Biochemist: Which surface does this nanobody cover on PaaD, a phenylacetic acid degradation protein from Alphaproteobacteria?

The target sequence is MENKVTVKQCANALLRNDSCTKNMGIELISVDEGQSVMQMKVRDDMLNGHNTAHGGMIFTLADSALAVACNSYNLPNVAEFCTINFLNPAYMDDILTAHATEVHQQGRNGLYDIHVFNQDKLKIAEFRGKTRQIKGQLVKTD

The starting nanobody is EVQLVESGGGVVQPGGSLRLSCVASRIPYDYNNMAWYRQTPGNQRDWLATIRRFRPAKYADSVKGRFTVSRDNAKNTVYLQMNSLRPEDTALYYCRDRLFDYWGQGTLVTVSS

The predicted pose of the binder on its target:
Amino acid sequence: MENKVTVKQCANALLRNDSCTKNMGIELISVDEGQSVMQMKVRDDMLNGHNTAHGGMIFTLADSALAVACNSYNLPNVAEFCTINFLNPAYMDDILTAHATEVHQQGRNGLYDIHVFNQDKLKIAEFRGKTRQIKGQLVKTD
Amino acid sequence: EVQLVESGGGVVQPGGSLRLSCVASRIPYDYNNMAWYRQTPGNQRDWLATIRRFRPAKYADSVKGRFTVSRDNAKNTVYLQMNSLRPEDTALYYCRDRLFDYWGQGTLVTVSS
Repeated sequence: MENKVTVKQCANALLRNDSCTKNMGIELISVDEGQSVMQMKVRDDMLNGHNTAHGGMIFTLADSALAVACNSYNLPNVAEFCTINFLNPAYMDDILTAHATEVHQQGRNGLYDIHVFNQDKLKIAEFRGKTRQIKGQLVKTD
Repeated sequence: EVQLVESGGGVVQPGGSLRLSCVASRIPYDYNNMAWYRQTPGNQRDWLATIRRFRPAKYADSVKGRFTVSRDNAKNTVYLQMNSLRPEDTALYYCRDRLFDYWGQGTLVTVSS
């Protein structure tokens, strides 16, 4: 077997006490080393004044995918700098899926691309996150 | 729906070499970690190697130094170069998309004198 602490154990440890992702209905679809897929349904309470999904809601979905992916190595990581480009609007009842992939790691600094798609595979947003490794372990081993 | 198709298996003498290919369709090709496994009858699939885009590939101790994994993203293909083959390398070889847990049908490698 490949690893004593699985990527799923890392994801579960990260998400167990994450009330934000829980309350927004953001769900873990899959996780691997440096990769994650997170999904969210757009609700009516997530709409902006133009009746499309609020950019902050899309950002949080992408950020959750970043968090799961960058913490998949059982080394705690936090977001340090993030950018997002909104490419197409999302609407109520859309199912948004965020795909996170590690692009670079140098020392304690990680770089990740996150792509957000709707149920029709239309790209809703592109997100890039820079992460910083912090001390400790996400899942403690004795 | 993702499809993975392995090829390149065959019969080879001890000390010989083979290169296996795994062609993927419908994968978001550039970023998914891909892995090679092998299986003998009545046993679990044993992990051999994982290729990652921006990290060094990982190898099981049993194949380290003899097997090399590589990737050609333009062809959506992952390779397993197997050198210095031994009789215990005889197995059905699978590739796997680790993120979505898709598997190929396998390609048979037989190492015998």

Structural biologist: Mostly neighbouring strands, where the target's acidic D32, E33 and E102 lie near V37 and V103. Numbering is sequential along each chain, not by antibody convention. Every structure and binding effect here is computed, not measured.

Biochemist: Does the nanobody swap L99I strengthen its hold?

Structural biologist: No, predicted binding is far weaker. In CDR3, L99 lies against the target's S30, V31, D32, Q35 and V37, and its backbone hydrogen-bonds to S30. The variant has no reliable pose. Isoleucine branches nearer the backbone, which may spoil that fit.

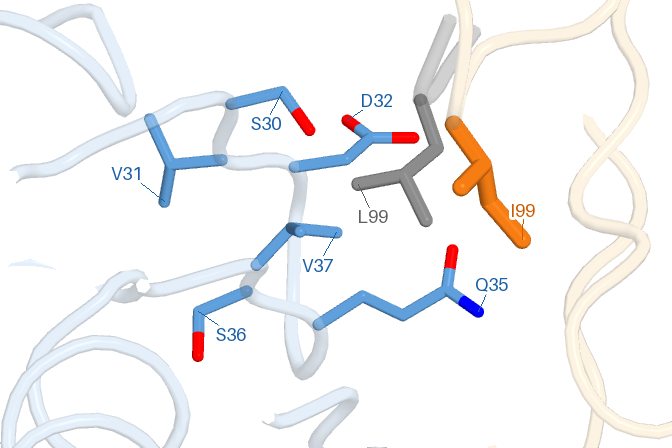
L99I overlaid on the earlier pose near target S30, Q35 and V37, with the old side chain gray, the new orange and target residues blue. The close-ups each come from a single predicted structure, whose polar contacts are dashed; a bond that most other predictions lack is treated as absent in the text.

Biochemist: Is R55Y with K58R better, worse or the same?

Structural biologist: Far worse, by prediction, with no dependable placement. In CDR2, R55 hydrogen-bonds to the target's Y73 and Q105 and forms a salt bridge with E102, while K58 pairs with E33. Tyrosine removes a charge and arginine keeps one, so I suspect R55Y, though neither is isolated.

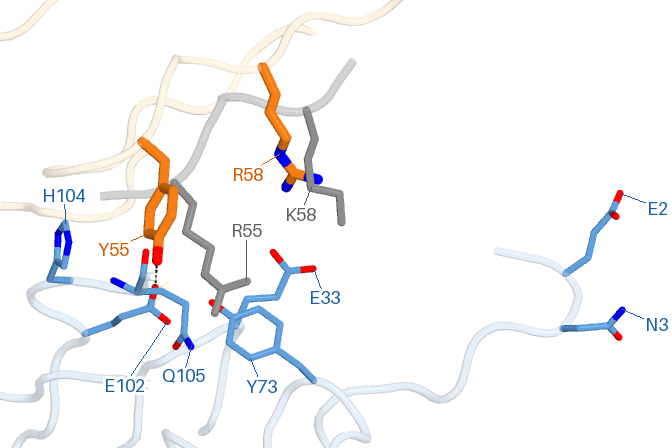
R55Y and K58R near target E33, Y73, E102 and Q105.

Biochemist: Tell me if N32Y with T50F compromises binding.

Structural biologist: Yes, severely, in the model. N32 in CDR1 only grazes the target's Q35, and T50 in CDR2 grazes E2. No convincing complex emerges, perhaps because there is too little room for aromatic rings.

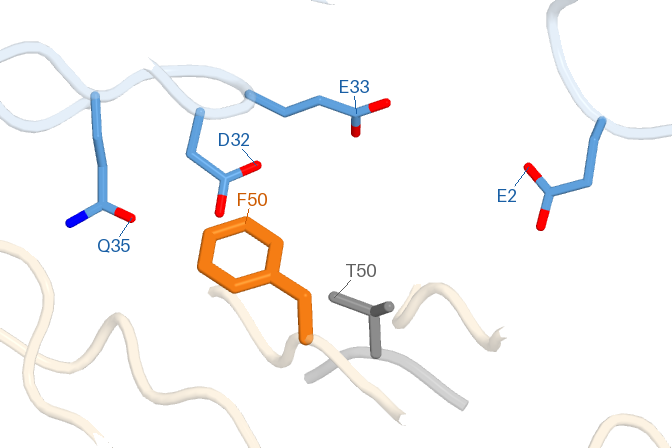
T50F near target E2, D32, E33 and Q35.

Biochemist: What affinity change is expected for N33L with A35L?

Structural biologist: A large predicted decrease, with no trustworthy pose. In CDR1, N33 hydrogen-bonds to the target's D32 and the E33 backbone, and through its own backbone to Q35. Leucine's side chain cannot hydrogen-bond. The binder's A35 has no regular target contact, but enlarging it might disturb the nanobody itself.

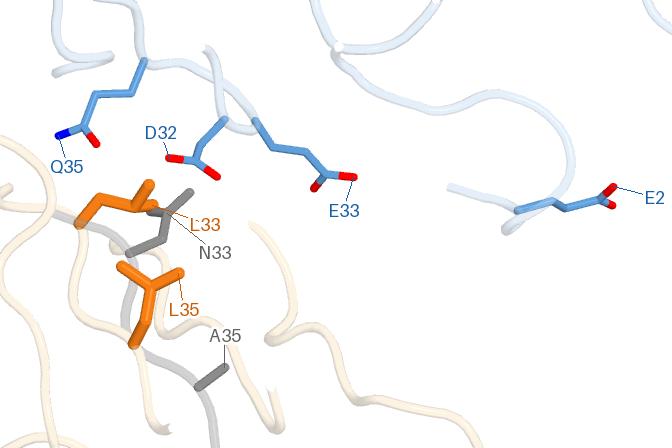
N33L and A35L near target D32, E33 and Q35.

Biochemist: How does R53P affect the bound state?

Structural biologist: It is predicted to be stabilised, making this the incumbent, our best so far. R53 in CDR2 has no lasting contact, and proline merely brushes the target's Q35, T101 and E102. Elsewhere, binder N32 gains a hydrogen bond to target H99, N33 packs against Q35 and F54 against H104, though R55 stops packing against Q105. Proline may stiffen the loop in a useful shape.

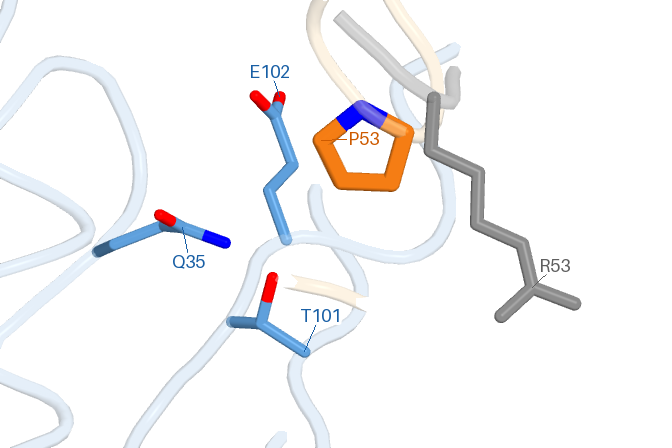
R53P beside target Q35, T101 and E102.

Biochemist: Does F54N with R98H tighten binding?

Structural biologist: No, modelled binding weakens. F54 in CDR2 covers the target's V103, H104 and Q105. Asparagine keeps only V103, adding a hydrogen bond to its backbone, while binder R55 regains Q105. In CDR3, histidine still touches target D32 but loses arginine's salt bridge, being mostly uncharged. Either loss could matter.

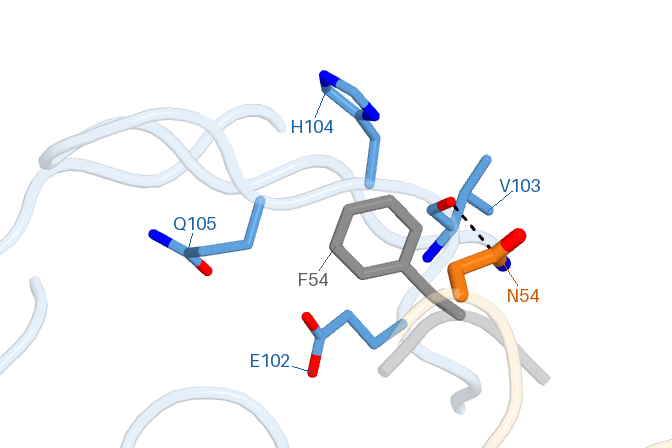
F54N beside target V103, H104 and Q105.

Biochemist: How does N33Y with R55F compare with the incumbent?

Structural biologist: It is predicted to be far worse, and cannot be placed reliably. The binder's N33 loses the compact amide that suits target D32 and E33, and phenylalanine cannot replace R55's salt bridge to E102. Both swaps plausibly hurt.

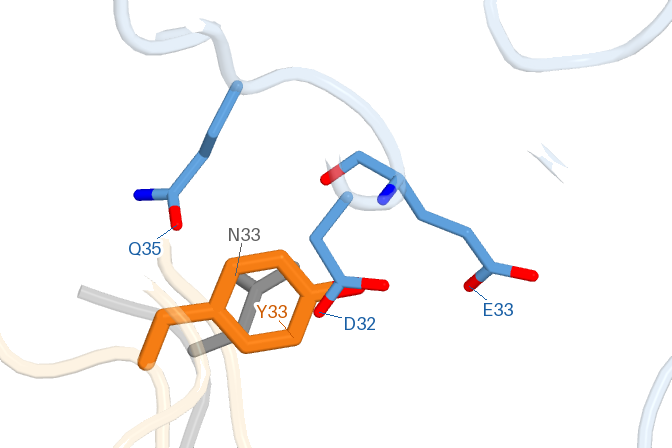
N33Y overlaid on the earlier pose near target D32, E33 and Q35.

Biochemist: Does F100L compromise binding?

Structural biologist: No, it strengthens predicted binding and joins R53P in the incumbent. F100 in CDR3 rests on the target's V37, whereas leucine only skims V37 and H99. Binder N33 gains another hydrogen bond to Q35, so the smaller side chain may let CDR1 settle better.

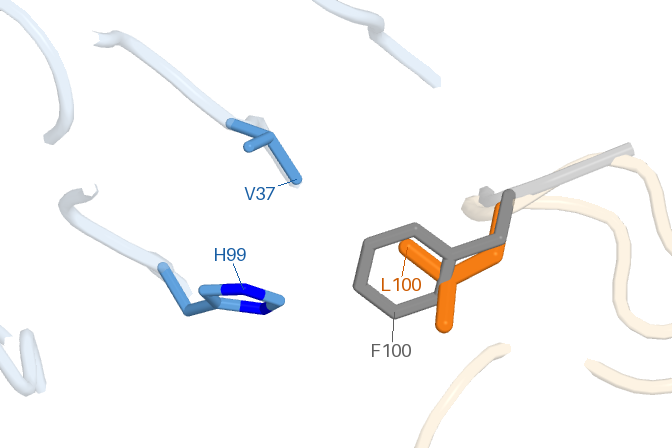
F100L beside target V37 and H99.

Biochemist: What should R52K do to affinity?

Structural biologist: Decrease it, the prediction says. At this CDR2 position both residues form a salt bridge with the target's E33, and lysine also packs against it, so the contacts don't explain the drop. Arginine's broader charged group may pair better.

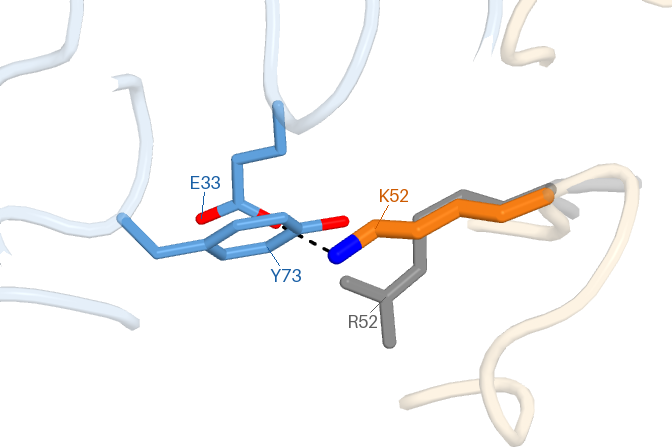
R52K near target E33 and Y73.

Biochemist: How would you characterise the impact of R26F on the bound state?

Structural biologist: It is essentially unaltered in the model. Neither residue at this CDR1 position touches the target consistently, so the incumbent stays.

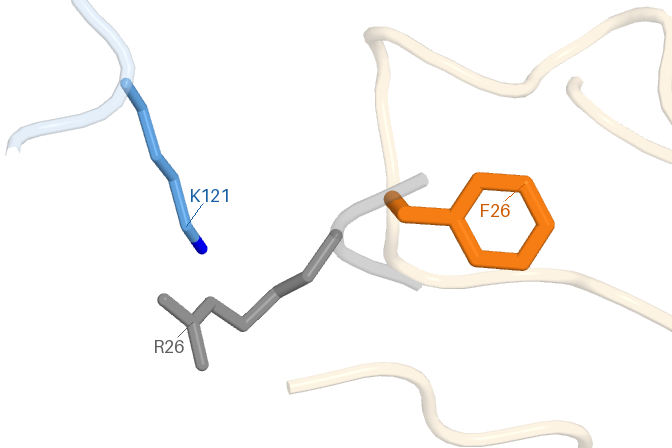
R26F with target K121.

Biochemist: Does F54S with R98K strengthen the hold?

Structural biologist: Yes, predicted binding improves, and both swaps enter the incumbent. Serine gives up the target's H104 and Q105 but keeps V103 and hydrogen-bonds to E102's side chain and backbone. Lysine preserves the salt bridge to D32, which histidine lost. A hydroxyl and an amine suit these acidic partners, but I can't divide the credit.

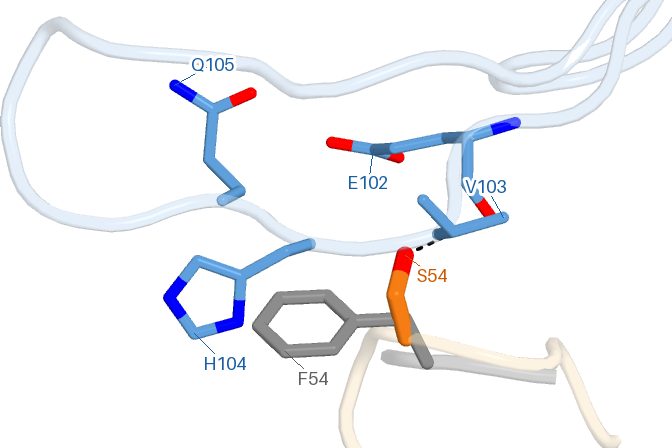
F54S beside target E102, V103, H104 and Q105.

Biochemist: Is R52K with L99Y better, worse or the same?

Structural biologist: Far worse, as computed, with no credible pose. The incumbent's R52 pairs with target E33, and its L99 fits against S30, V31, Q35, S36 and V37. R52K alone hurt earlier but kept a pose, so bulky tyrosine probably adds to the damage.

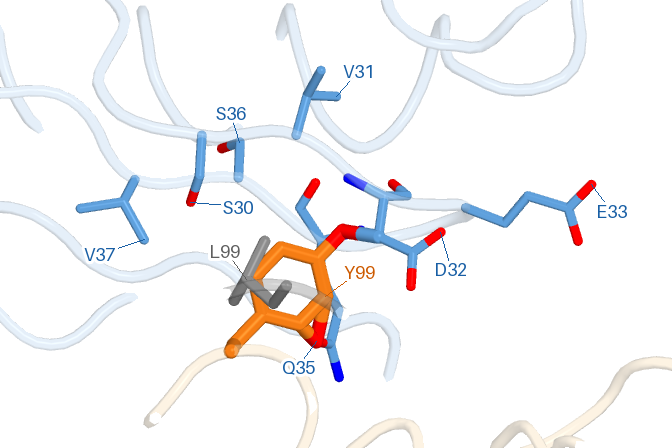
L99Y near target S30, V31, Q35, S36 and V37.

Biochemist: Tell me if Y29D with Y31H compromises binding.

Structural biologist: Yes, the prediction is weaker. In the incumbent's CDR1, Y29 lies on the target's V37, H99 and F117, whereas aspartate only brushes H115. Histidine keeps Y31's backbone hydrogen bond to Q35. That suggests position 29 is responsible, since a small charged group poorly replaces a ring on a largely nonpolar patch.

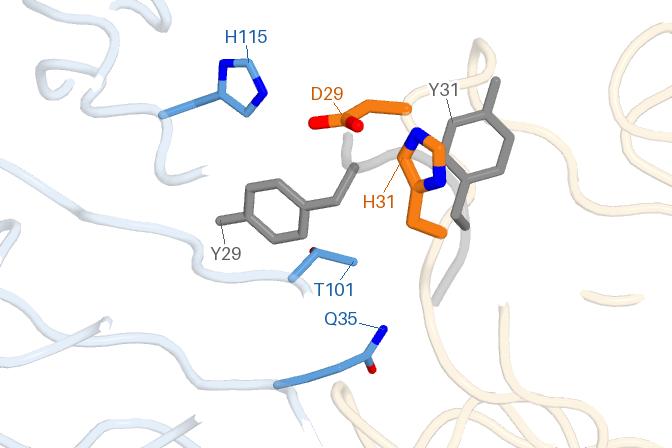
Y29D and Y31H near target Q35, T101 and H115, with the old binder overlaid on the new pose.

Biochemist: What affinity change do you expect from N33H?

Structural biologist: A large computed decrease, with no dependable pose. Binder N33 hydrogen-bonds to the target's D32, E33 and Q35. Histidine is polar too, so size and geometry seem to matter, consistent with the leucine and tyrosine variants.

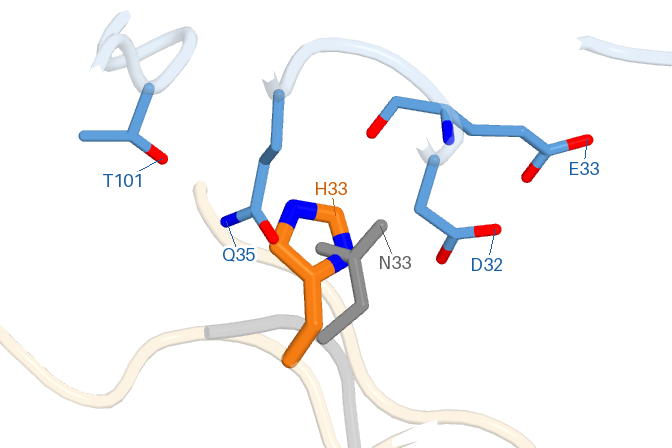
N33H overlaid on the earlier pose near target D32, E33 and Q35.

Biochemist: And the impact of Y29F on the bound state?

Structural biologist: It is predicted to be destabilised. Phenylalanine keeps none of tyrosine's contacts with target V37, H99 and F117, and binder N32 loses its hydrogen bond to H99. The hydroxyl may help position the ring, although it shows no hydrogen bond to the target.

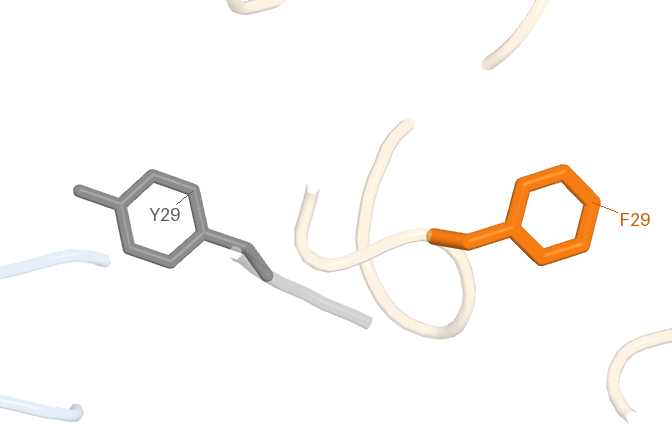
Y29F, with the old binder overlaid on the new pose and no target residue close enough to draw.

Biochemist: Which design comes out best?

Structural biologist: The one carrying R53P, F54S, R98K and F100L. It is predicted to bind far better than the start, with moderate confidence in its interface.

Its sequence is EVQLVESGGGVVQPGGSLRLSCVASRIPYDYNNMAWYRQTPGNQRDWLATIRPSRPAKYADSVKGRFTVSRDNAKNTVYLQMNSLRPEDTALYYCRDKLLDYWGQGTLVTVSS

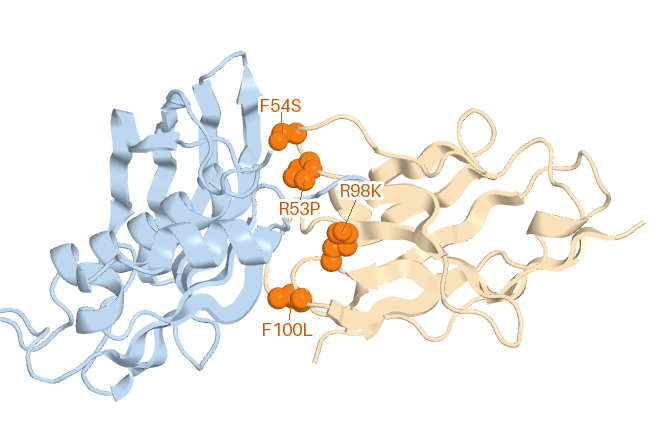
The final complex, with the target pale blue, the binder pale orange and changed side chains as orange spheres.

Biochemist: So what does this target want?

Structural biologist: The predictions favor positive side chains facing its acids: binder R52 and K58 at E33, R55 at E102, and K98 at D32. They favor asparagine at binder position 33 for the hydrogen-bond network, leucine at 99 along the target's S30 to V37 stretch, and tyrosine at 29 over V37, H99 and F117. Proline at 53 and leucine at 100 seem to help indirectly, and serine at 54 suits E102, at least alongside K98.

They argue against enlarging binder residue 33, reshaping 99, or losing the positive charge at 55 or 98, though those charges change only in paired swaps. Even conservative swaps such as L99I, R52K and Y29F cost predicted binding.